The target was a glycosyltransferase family 2 protein from Heyndrickxia coagulans, possibly a single domain of it. The site lay where a pair of helices met the strands of a sheet, offering hydrophobic side chains and exposed backbone to the binder, a 126-residue nanobody. Every structure here is a model, and every binding outcome a prediction drawn from those models rather than a measurement.

Target sequence: MKVSVILPVYNVANYLDDCMESLARQTLPAYEIIAVDDGSKDGSRKVLKKWAARLPQLKVIRQKHSGAPGGPRNKGLALATGDYIHFLDPDDYIDHGFYGSSFACIRKHDPRYRRDE

Starting nanobody, numbered sequentially rather than by an antibody scheme: QVQLVESGGGLVQAGGSLRLSCAASGNIFSGSEMGWYRQTPGSQRELVATIDTGGKDGAGNTNYVDSVKGRFTISGDNAKNTVYLQMSSLKPEDTAVYYCNLLTPGPYASPERVYWGQGTQVTVSS

The predicted pose of the binder on its target:
């Protein structure tokens, strides 16, 4: 099962490490991870660059800000080469067995990150 | 398994029209999305138009890239498992290989299944 993860990124630097760590720890790894940076102005690009050095399946694509959530989603889908698509929000993370046993995205600890803005 | 068969491409003069078809063989479920993407040599594939195929008569929600709005129309025929792209007022910059795409819910909703057609060439001469 080749899963392409599409990660629409816009000004989410504070959430990206948890999201990326959850992808790095999968017992069945994603086939590719396509992070579409929709013109972030925070540290999101720097965090993605750090993770690209650790995860060979991570591709980072940068584009001019679209103003719409569907823009980076459709950009990522157009580039995907896997058999399955997972649209994952960067403020979410997934359990270690997600691609092996479960397809649902589960968000945990979310109030802590949102409150400390 | 699903197979996507595109047809209707070809050579046309600027200002002309073409109608692309994409027929899906196999089972298509509620909540599916079909669409058209295009690619020129040396460039990345880009969105053209999408339609939600979960509607009863194929008249689901549509989405278009700005450069084709008012010129291209995507529509569907659920009875034939087919989507169409009516292209009007064609410009040389519309020259590309056009790919049909199907995105359908998986057995556990997500991840979703994706299928691509082989592509059909559209060439618009000036």
């Amino acid at each position: 099962m080749k899963v392409s993860v599409i990660l629409p990124v816009y000004n989410v630097a504070n959430y990206l490490d948890d999201c990326m760590e959850s992808l790095a720890r999968q017992t069945l790894p994603a086939y590719e991870i396509i992070a579409v940076d929709d013109g972030s102005k925070d540290g999101s690009r720097k965090v993605l660059k750090k993770w690209a050095a650790r995860l060979p399946q991570l591709k980072v694509i940068r584009q001019k800000h679209s103003g719409a959530p569907g823009g980076p989603r459709n950009k990522g889908l157009a580039l995907a080469t896997g058999d399955y698509i997972h649209f994952l929000d960067p403020d979410d993370y997934i359990d270690h067995g997600f691609y092996g046993s479960s397809f649902a995205c589960i968000r945990k600890h979310d109030p802590r990150y949102r409150r400390d803005e | 398994q699903v197979q996507l068969v595109e047809s209707g491409g070809g050579l046309v003069q600027a200002g002309g029209s073409l109608r692309l078809s994409c027929a899906a063989s196999g089972n298509i479920f509620s909540g599916s999305e079909m669409g058209w993407y295009r690619q020129t040599p040396g460039s990345q594939r880009e969105l053209v138009a999408t339609i939600d195929t979960g509607g009863k008569d194929g008249a689901g929600n549509t989405n278009y890239v700005d450069s084709v709005k008012g010129r291209f129309t995507i529509s569907g025929d659920n009875a034939k498992n087919t989507v169409y792209l009516q292209m009007s007022s064609l410009k040389p910059e519309d020259t590309a290989v056009y790919y049909c795409n199907l995105l359908t819910p998986g057995p556990y909703a997500s991840p979703e299944r994706v299928y691509w057609g082989q592509g059909t060439q559209v060439t618009v001469s000036s």

At the start, the binder's CDR3 ran along a target strand, with Glu112 and Val114 making backbone hydrogen bonds to the target's Ile85 and Asp83. The binder's framework leaned on the helix carrying Leu77 and Ala78, and its Glu33, in CDR1, formed a salt bridge with the target's Arg73. Each variant was compared with the baseline, the best design so far, and its substitutions were kept only if it came out ahead.

The first variant, p.Leu103Arg/p.Tyr108Phe, was predicted to bind far worse. In CDR3, Leu103 had rested against the target's Ile85 and Phe87, while Tyr108 only grazed the target's Phe103. The variant could not be placed reliably, so its contacts were unknown, but a charged arginine seemed a poor match for that greasy patch.

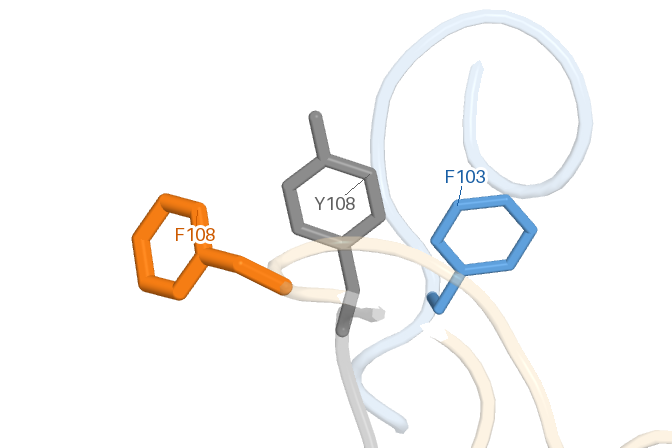
The p.Tyr108Phe substitution overlaid on the earlier pose near target Phe103, with the old side chain gray, the new one orange and the target blue. In every panel, a dashed line is a polar contact in that particular model; the text goes by what most predictions agree on, which may be fewer bonds.

With p.Pro111Leu/p.Val114Ser, predicted binding was greatly improved, and this became the baseline. Leu111 kept proline's contacts with the target's Val3, Tyr84 and His86, though not Tyr99, and Ser114 kept the backbone bond to Asp83. The pose shifted, bringing the binder's Leu103 onto the target's Leu77 and its Pro107 into a backbone bond with the target's Arg107. A more flexible hydrophobic residue at 111 may have let CDR3 settle, but the credit could not be divided.

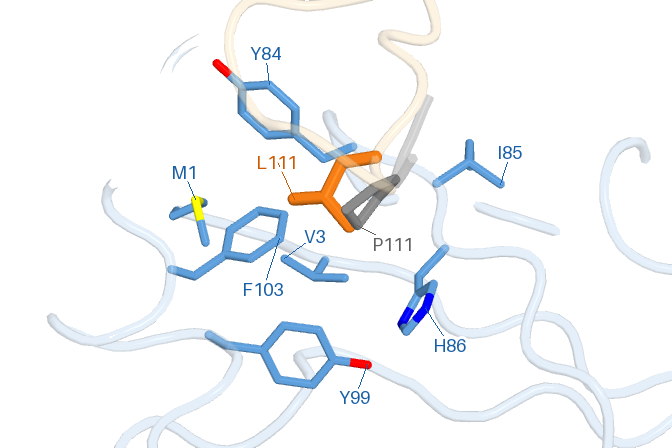
The p.Pro111Leu substitution, old binder overlaid on the new pose, with target Val3, Tyr84, His86 and Tyr99.

Next, p.Pro105Leu/p.Arg113Tyr came out far behind in the prediction. Leu105 pressed against the target's Tyr113, which proline had only brushed, and the binder's new tyrosine touched Asp83 as well as Tyr84. The binder's Phe29 lost the target's Arg112. These contacts did not explain so large a drop.

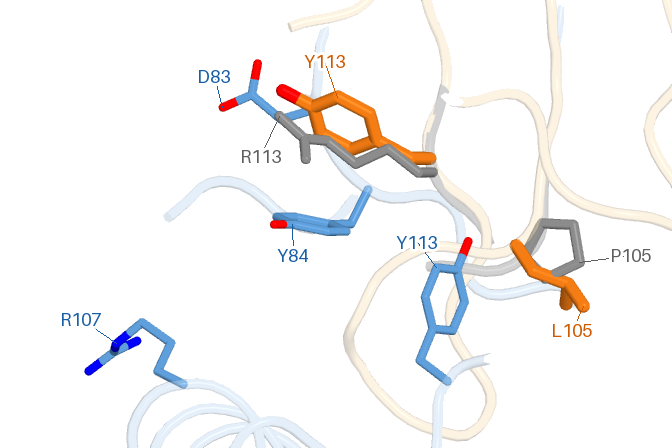
The p.Pro105Leu/p.Arg113Tyr pair with target Asp83, Tyr84, Arg107 and Tyr113.

The pair p.Leu103Tyr/p.Leu111Lys was predicted to impair binding severely. Both leucines had covered largely nonpolar surface, one at the target's Leu77, Ile85 and Phe87, the other at Val3, Tyr84 and His86. No trustworthy complex emerged, perhaps because a hydroxyl and a charge were costly to bury there.

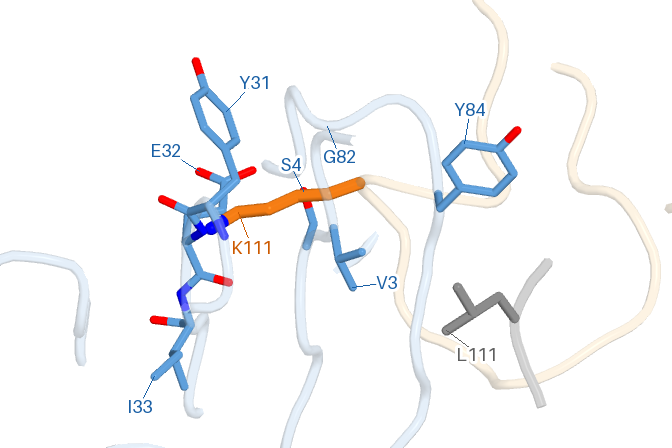
The p.Leu111Lys substitution overlaid on the earlier pose, near target Val3, Glu32 and Tyr84.

Predicted binding was sharply reduced by p.Glu33Asp/p.Leu111Trp. Glu33, by then only skimming the target's Leu77, became an aspartate with no lasting contact. Trp111 kept leucine's partners and added the target's Phe98, Tyr99, Ser102 and Ile106, but the pose moved, and the binder's Pro107 and Tyr108 lost contacts. The large ring may have gained surface by displacing the loop.

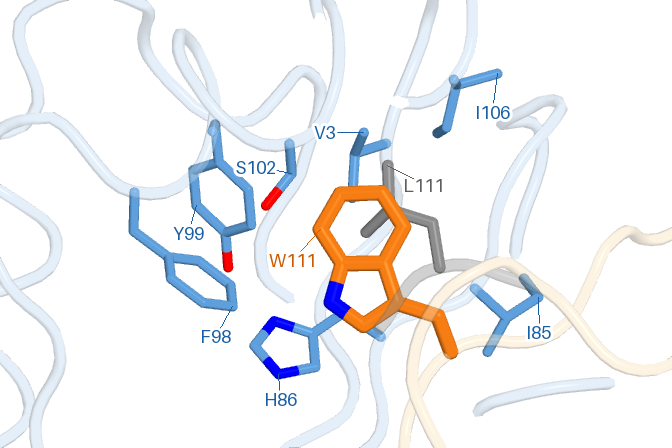
The p.Leu111Trp substitution among target Val3, His86, Phe98, Tyr99, Ser102 and Ile106.

For p.Ser110Gln/p.Glu112Tyr, predicted binding was essentially unchanged. Gln110 gave up serine's contact with the target's Phe98 and barely reached Ile85. Tyr112 lay against Phe87 and bonded to the backbone of Ile85 just as glutamate had, as expected of a bond that needs no side chain.

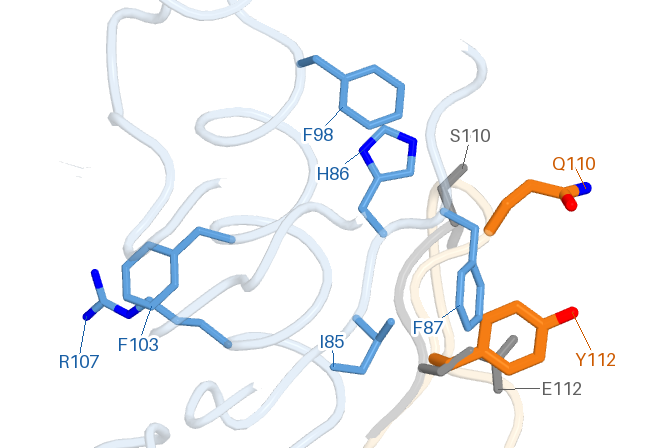
The p.Ser110Gln/p.Glu112Tyr pair with target Ile85, Phe87 and Phe98.

The substitutions p.Ile28Leu/p.Lys56Gly, in CDR1 and CDR2, made no real difference to the prediction. Neither position held a steady contact before or after. The binder's Pro107 lost its backbone bond to the target's Arg107, suggesting that this bond was dispensable.

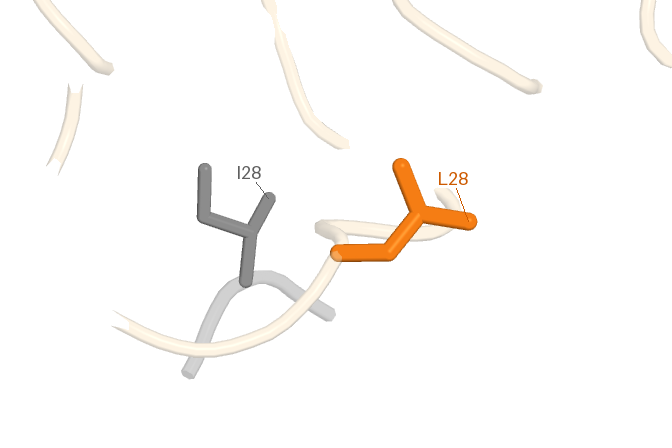
The p.Ile28Leu substitution, old binder overlaid on the new pose, with no target residue close enough to draw.

The variant p.Tyr108Gly/p.Glu112Tyr was predicted to bind better and became the baseline. Gly108 surrendered tyrosine's contacts with the target's Met1, Tyr84 and Phe103, while the binder's Pro107 moved onto the target's Phe103 and Ile106, and its Tyr37 onto Leu77. Tyr112 again retained glutamate's contacts. Since it had brought no gain alongside Gln110, glycine may have helped by letting the loop rearrange, though neither substitution was tested alone.

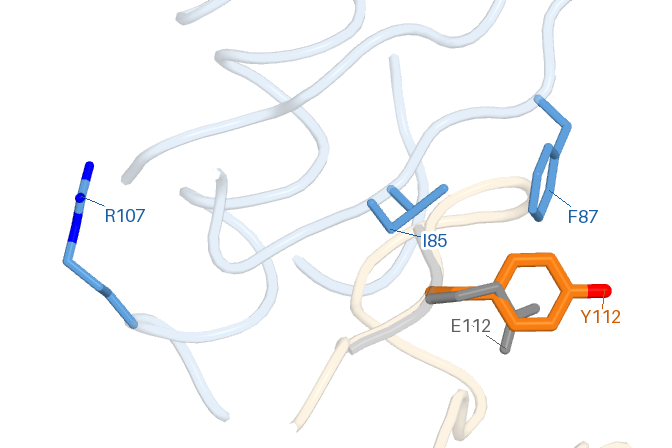
The p.Glu112Tyr substitution with target Ile85, Phe87 and Arg107.

In the prediction, p.Asn101Glu/p.Leu111Val fell far behind. Glu101 pushed a charge against the target's hydrophobic Leu77, which asparagine had hardly met. Val111 traded the target's Val3 and Tyr99 for Tyr84 and Phe98, and the binder's Pro107 slipped off Ile106. Either the misplaced charge or valine's shorter reach could have been responsible.

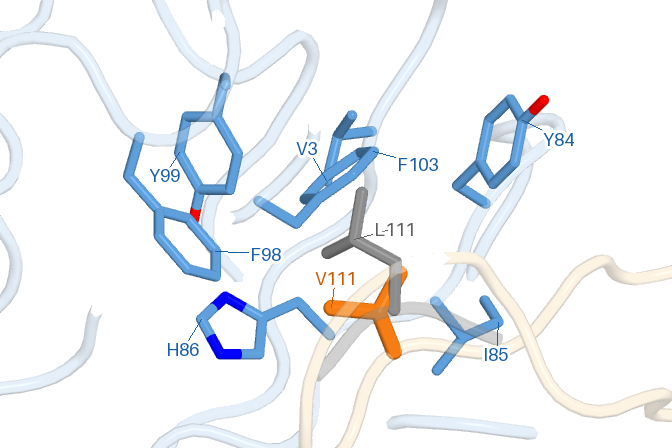
The p.Leu111Val substitution with target Val3, Tyr84, His86, Phe98 and Tyr99.

With p.Leu103Val/p.Arg113Phe, predicted binding was much reduced. Val103 still touched the target's Leu77 but no longer Ile85 or Phe87, so it was probably too short to span the patch. Phe113 stayed against Tyr84 as arginine had, and the binder's Glu33 lost the salt bridge to Arg73 that it made in this baseline.

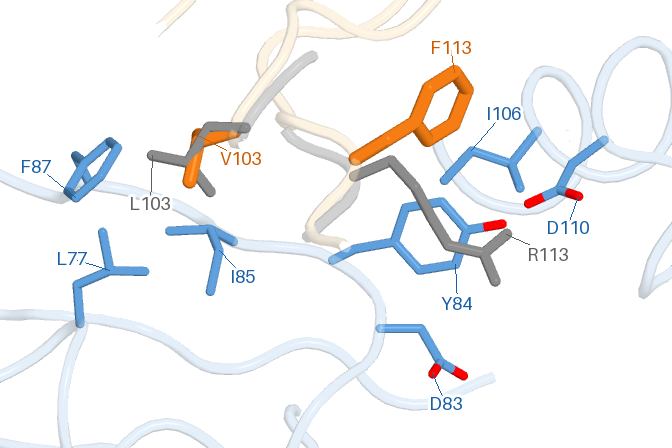
The p.Leu103Val/p.Arg113Phe pair with target Leu77, Tyr84, Ile85 and Phe87.

Then p.Asn101Ile/p.Pro107Leu was predicted to impair binding heavily. Ile101 made firmer contact with the target's Leu77, but Leu107 abandoned proline's place against the target's Tyr84, Phe103 and Ile106 for His109. The pose shifted, and despite new hydrogen bonds elsewhere, the binder's Leu111 lost Tyr99 and Phe103. Proline's rigid ring may have been shaping the loop.

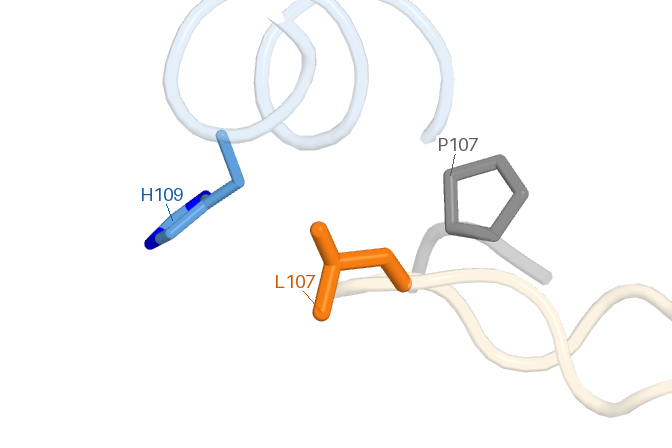
The p.Pro107Leu substitution, old binder overlaid on the new pose, with target His109.

The combination p.Thr53Met/p.Gly106Ile came out ahead in the prediction and was adopted as the baseline. Position 53, in CDR2, stayed clear of the target. Where glycine had made no lasting contact, the binder's Ile106 nestled against the target's Tyr84 and Ile106, taking over from Pro107. That hydrophobic fit was the likelier source of the gain, although an indirect effect of methionine remained possible.

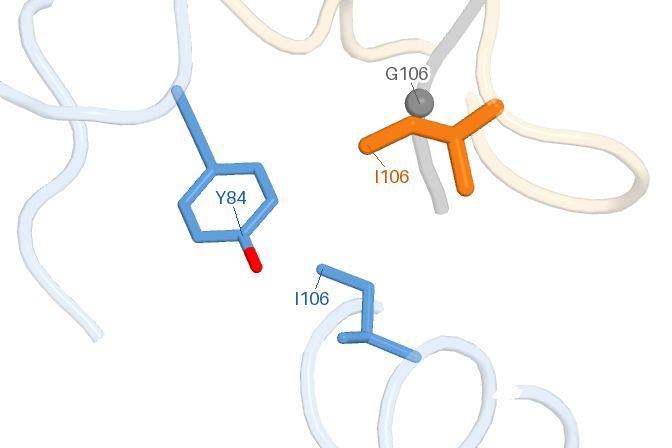
The p.Gly106Ile substitution against target Tyr84 and Ile106.

Predicted binding held level with p.Asn101Tyr/p.Ile106Pro. Pro106 kept the target's Ile106 but let go of Tyr84, while Tyr101 leaned on Leu77 more than asparagine had. The binder's Ala109 also reached the target's Ile106, so gains and losses may have balanced.

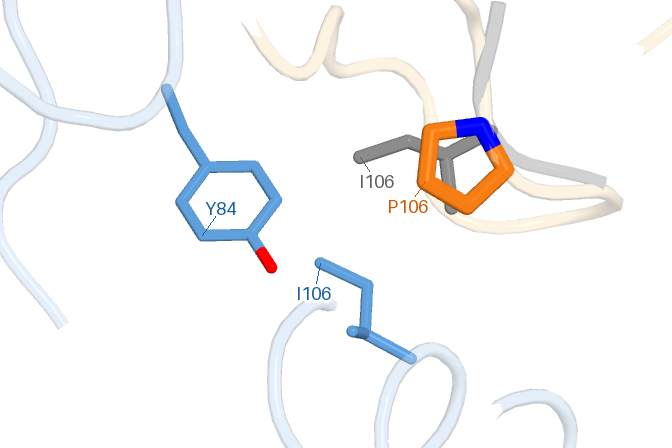
The p.Ile106Pro substitution with target Tyr84 and Ile106.

The variant p.Leu111Val/p.Tyr112Asn was predicted to bind worse. Valine again lost the target's Val3, this time with Ser102, and touched Tyr84 instead. Asn112 preserved the backbone bond to Ile85 but left Phe87. Both smaller side chains gave up hydrophobic partners, a plausible cause of the decline.

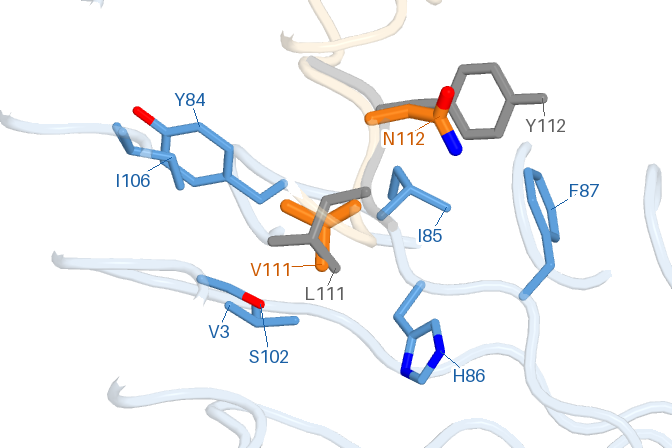
The p.Leu111Val/p.Tyr112Asn pair with target Val3, Tyr84, Ile85, Phe87 and Ser102.

For p.Leu103Phe/p.Ser110Gly, predicted binding was strongly reduced. Phe103 in the binder touched the target's Leu77 and Phe87 but missed Ile85, and both the Glu33 salt bridge and Tyr37's contact with Leu77 disappeared. Position 110 was marginal as either residue, though glycine could have loosened the loop. The patch seemed to need leucine's shape as well as its hydrophobicity.

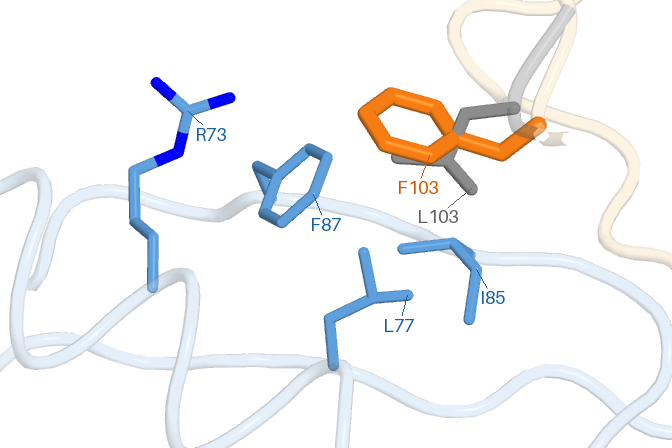
The p.Leu103Phe substitution with target Arg73, Leu77, Ile85 and Phe87.

With p.Ala109Thr/p.Arg113Ala, the prediction stayed about the same. Thr109 added the target's Ser102 to alanine's contact with Cys105. Ala113 still touched Tyr84 but lost arginine's contact and hydrogen bond with Asp83, which suggested that the long, charged side chain was not essential.

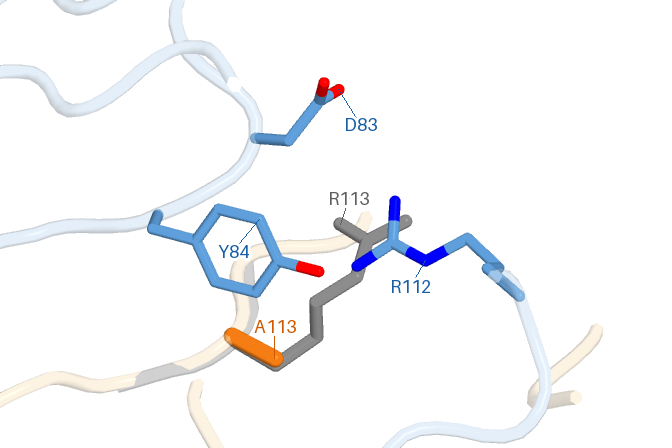
The p.Arg113Ala substitution with target Asp83, Tyr84 and Arg112.

The pair p.Ile106Trp/p.Arg113Asn was predicted to bind far worse. Trp106 kept the target's Ile106 but left Tyr84 for the more polar His109 and Asp110. Asn113 retained only Tyr84. Because alanine had shed the same Asp83 contacts without evident cost, tryptophan's bulk was the stronger suspect.

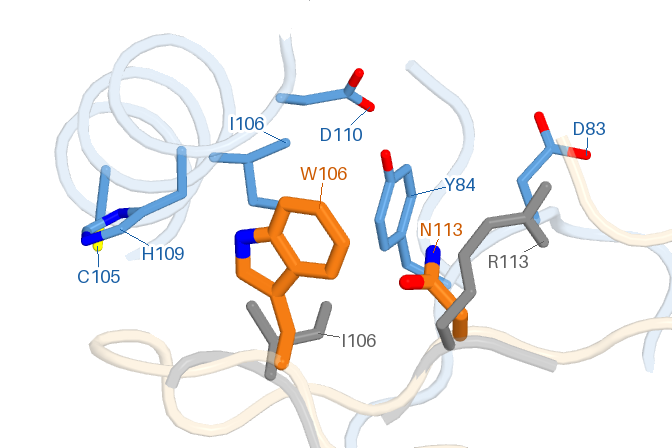
The p.Ile106Trp/p.Arg113Asn pair with target Asp83, Tyr84, Ile106, His109 and Asp110.

Predicted binding was about unchanged by p.Gly108Phe/p.Ser114Asn. Phe108 settled against the target's Cys105, which glycine had only grazed, so a ring was tolerable there in this baseline. Asn114 kept serine's contacts and added a hydrogen bond to the backbone of the target's Gly82, without a net benefit.

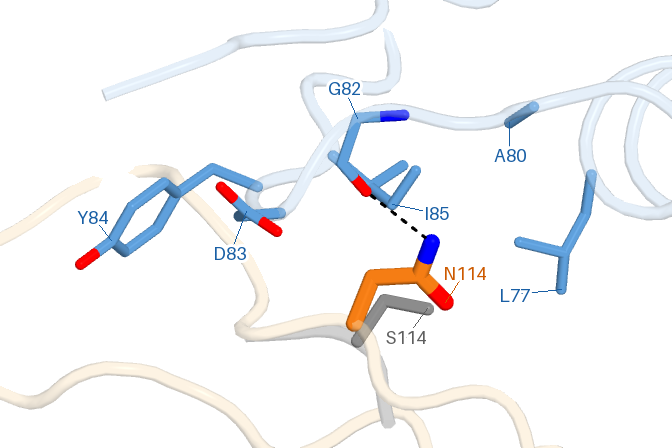
The p.Ser114Asn substitution with target Gly82, Asp83 and Ile85.

The best design overall carried p.Thr53Met/p.Gly106Ile/p.Tyr108Gly/p.Pro111Leu/p.Glu112Tyr/p.Val114Ser. It was predicted to bind far better than the starting nanobody, with a confidently modeled interface.

Final sequence: QVQLVESGGGLVQAGGSLRLSCAASGNIFSGSEMGWYRQTPGSQRELVATIDMGGKDGAGNTNYVDSVKGRFTISGDNAKNTVYLQMSSLKPEDTAVYYCNLLTPIPGASLYRSYWGQGTQVTVSS

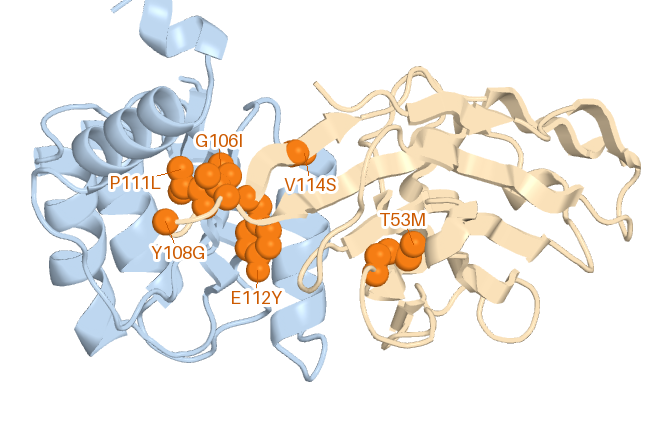
The whole final complex, with the target pale blue, the binder pale orange and side chains that differ from the start as orange spheres.

For this target, the predictions favored a CDR3 that paired with the backbone of Asp83 and Ile85 through binder positions 114 and 112, flanked by medium-sized hydrophobic side chains. Leucine at 103 spanned the target's Leu77, Ile85 and Phe87, leucine at 111 reached Val3 and His86, and isoleucine at 106 covered the target's Tyr84 and Ile106. Tyrosine suited 112, beside Phe87, as did a small polar residue at 114. Around this core, the binder's Tyr37, Gln44, Arg45, Leu47 and Trp116 held the helix from Asn74 to Leu79, and Glu33 paired with the target's Arg73.

The predictions argued against replacing either leucine, since every charged, shorter or aromatic alternative tried was in a variant that fell behind. So were tryptophan at 106, leucine at 107 and aromatic rings at 113, while 108 and 109 appeared more forgiving. Because substitutions came in pairs, these preferences remained inferences, but they pointed toward side chains sized to their patch rather than those that touched the most target.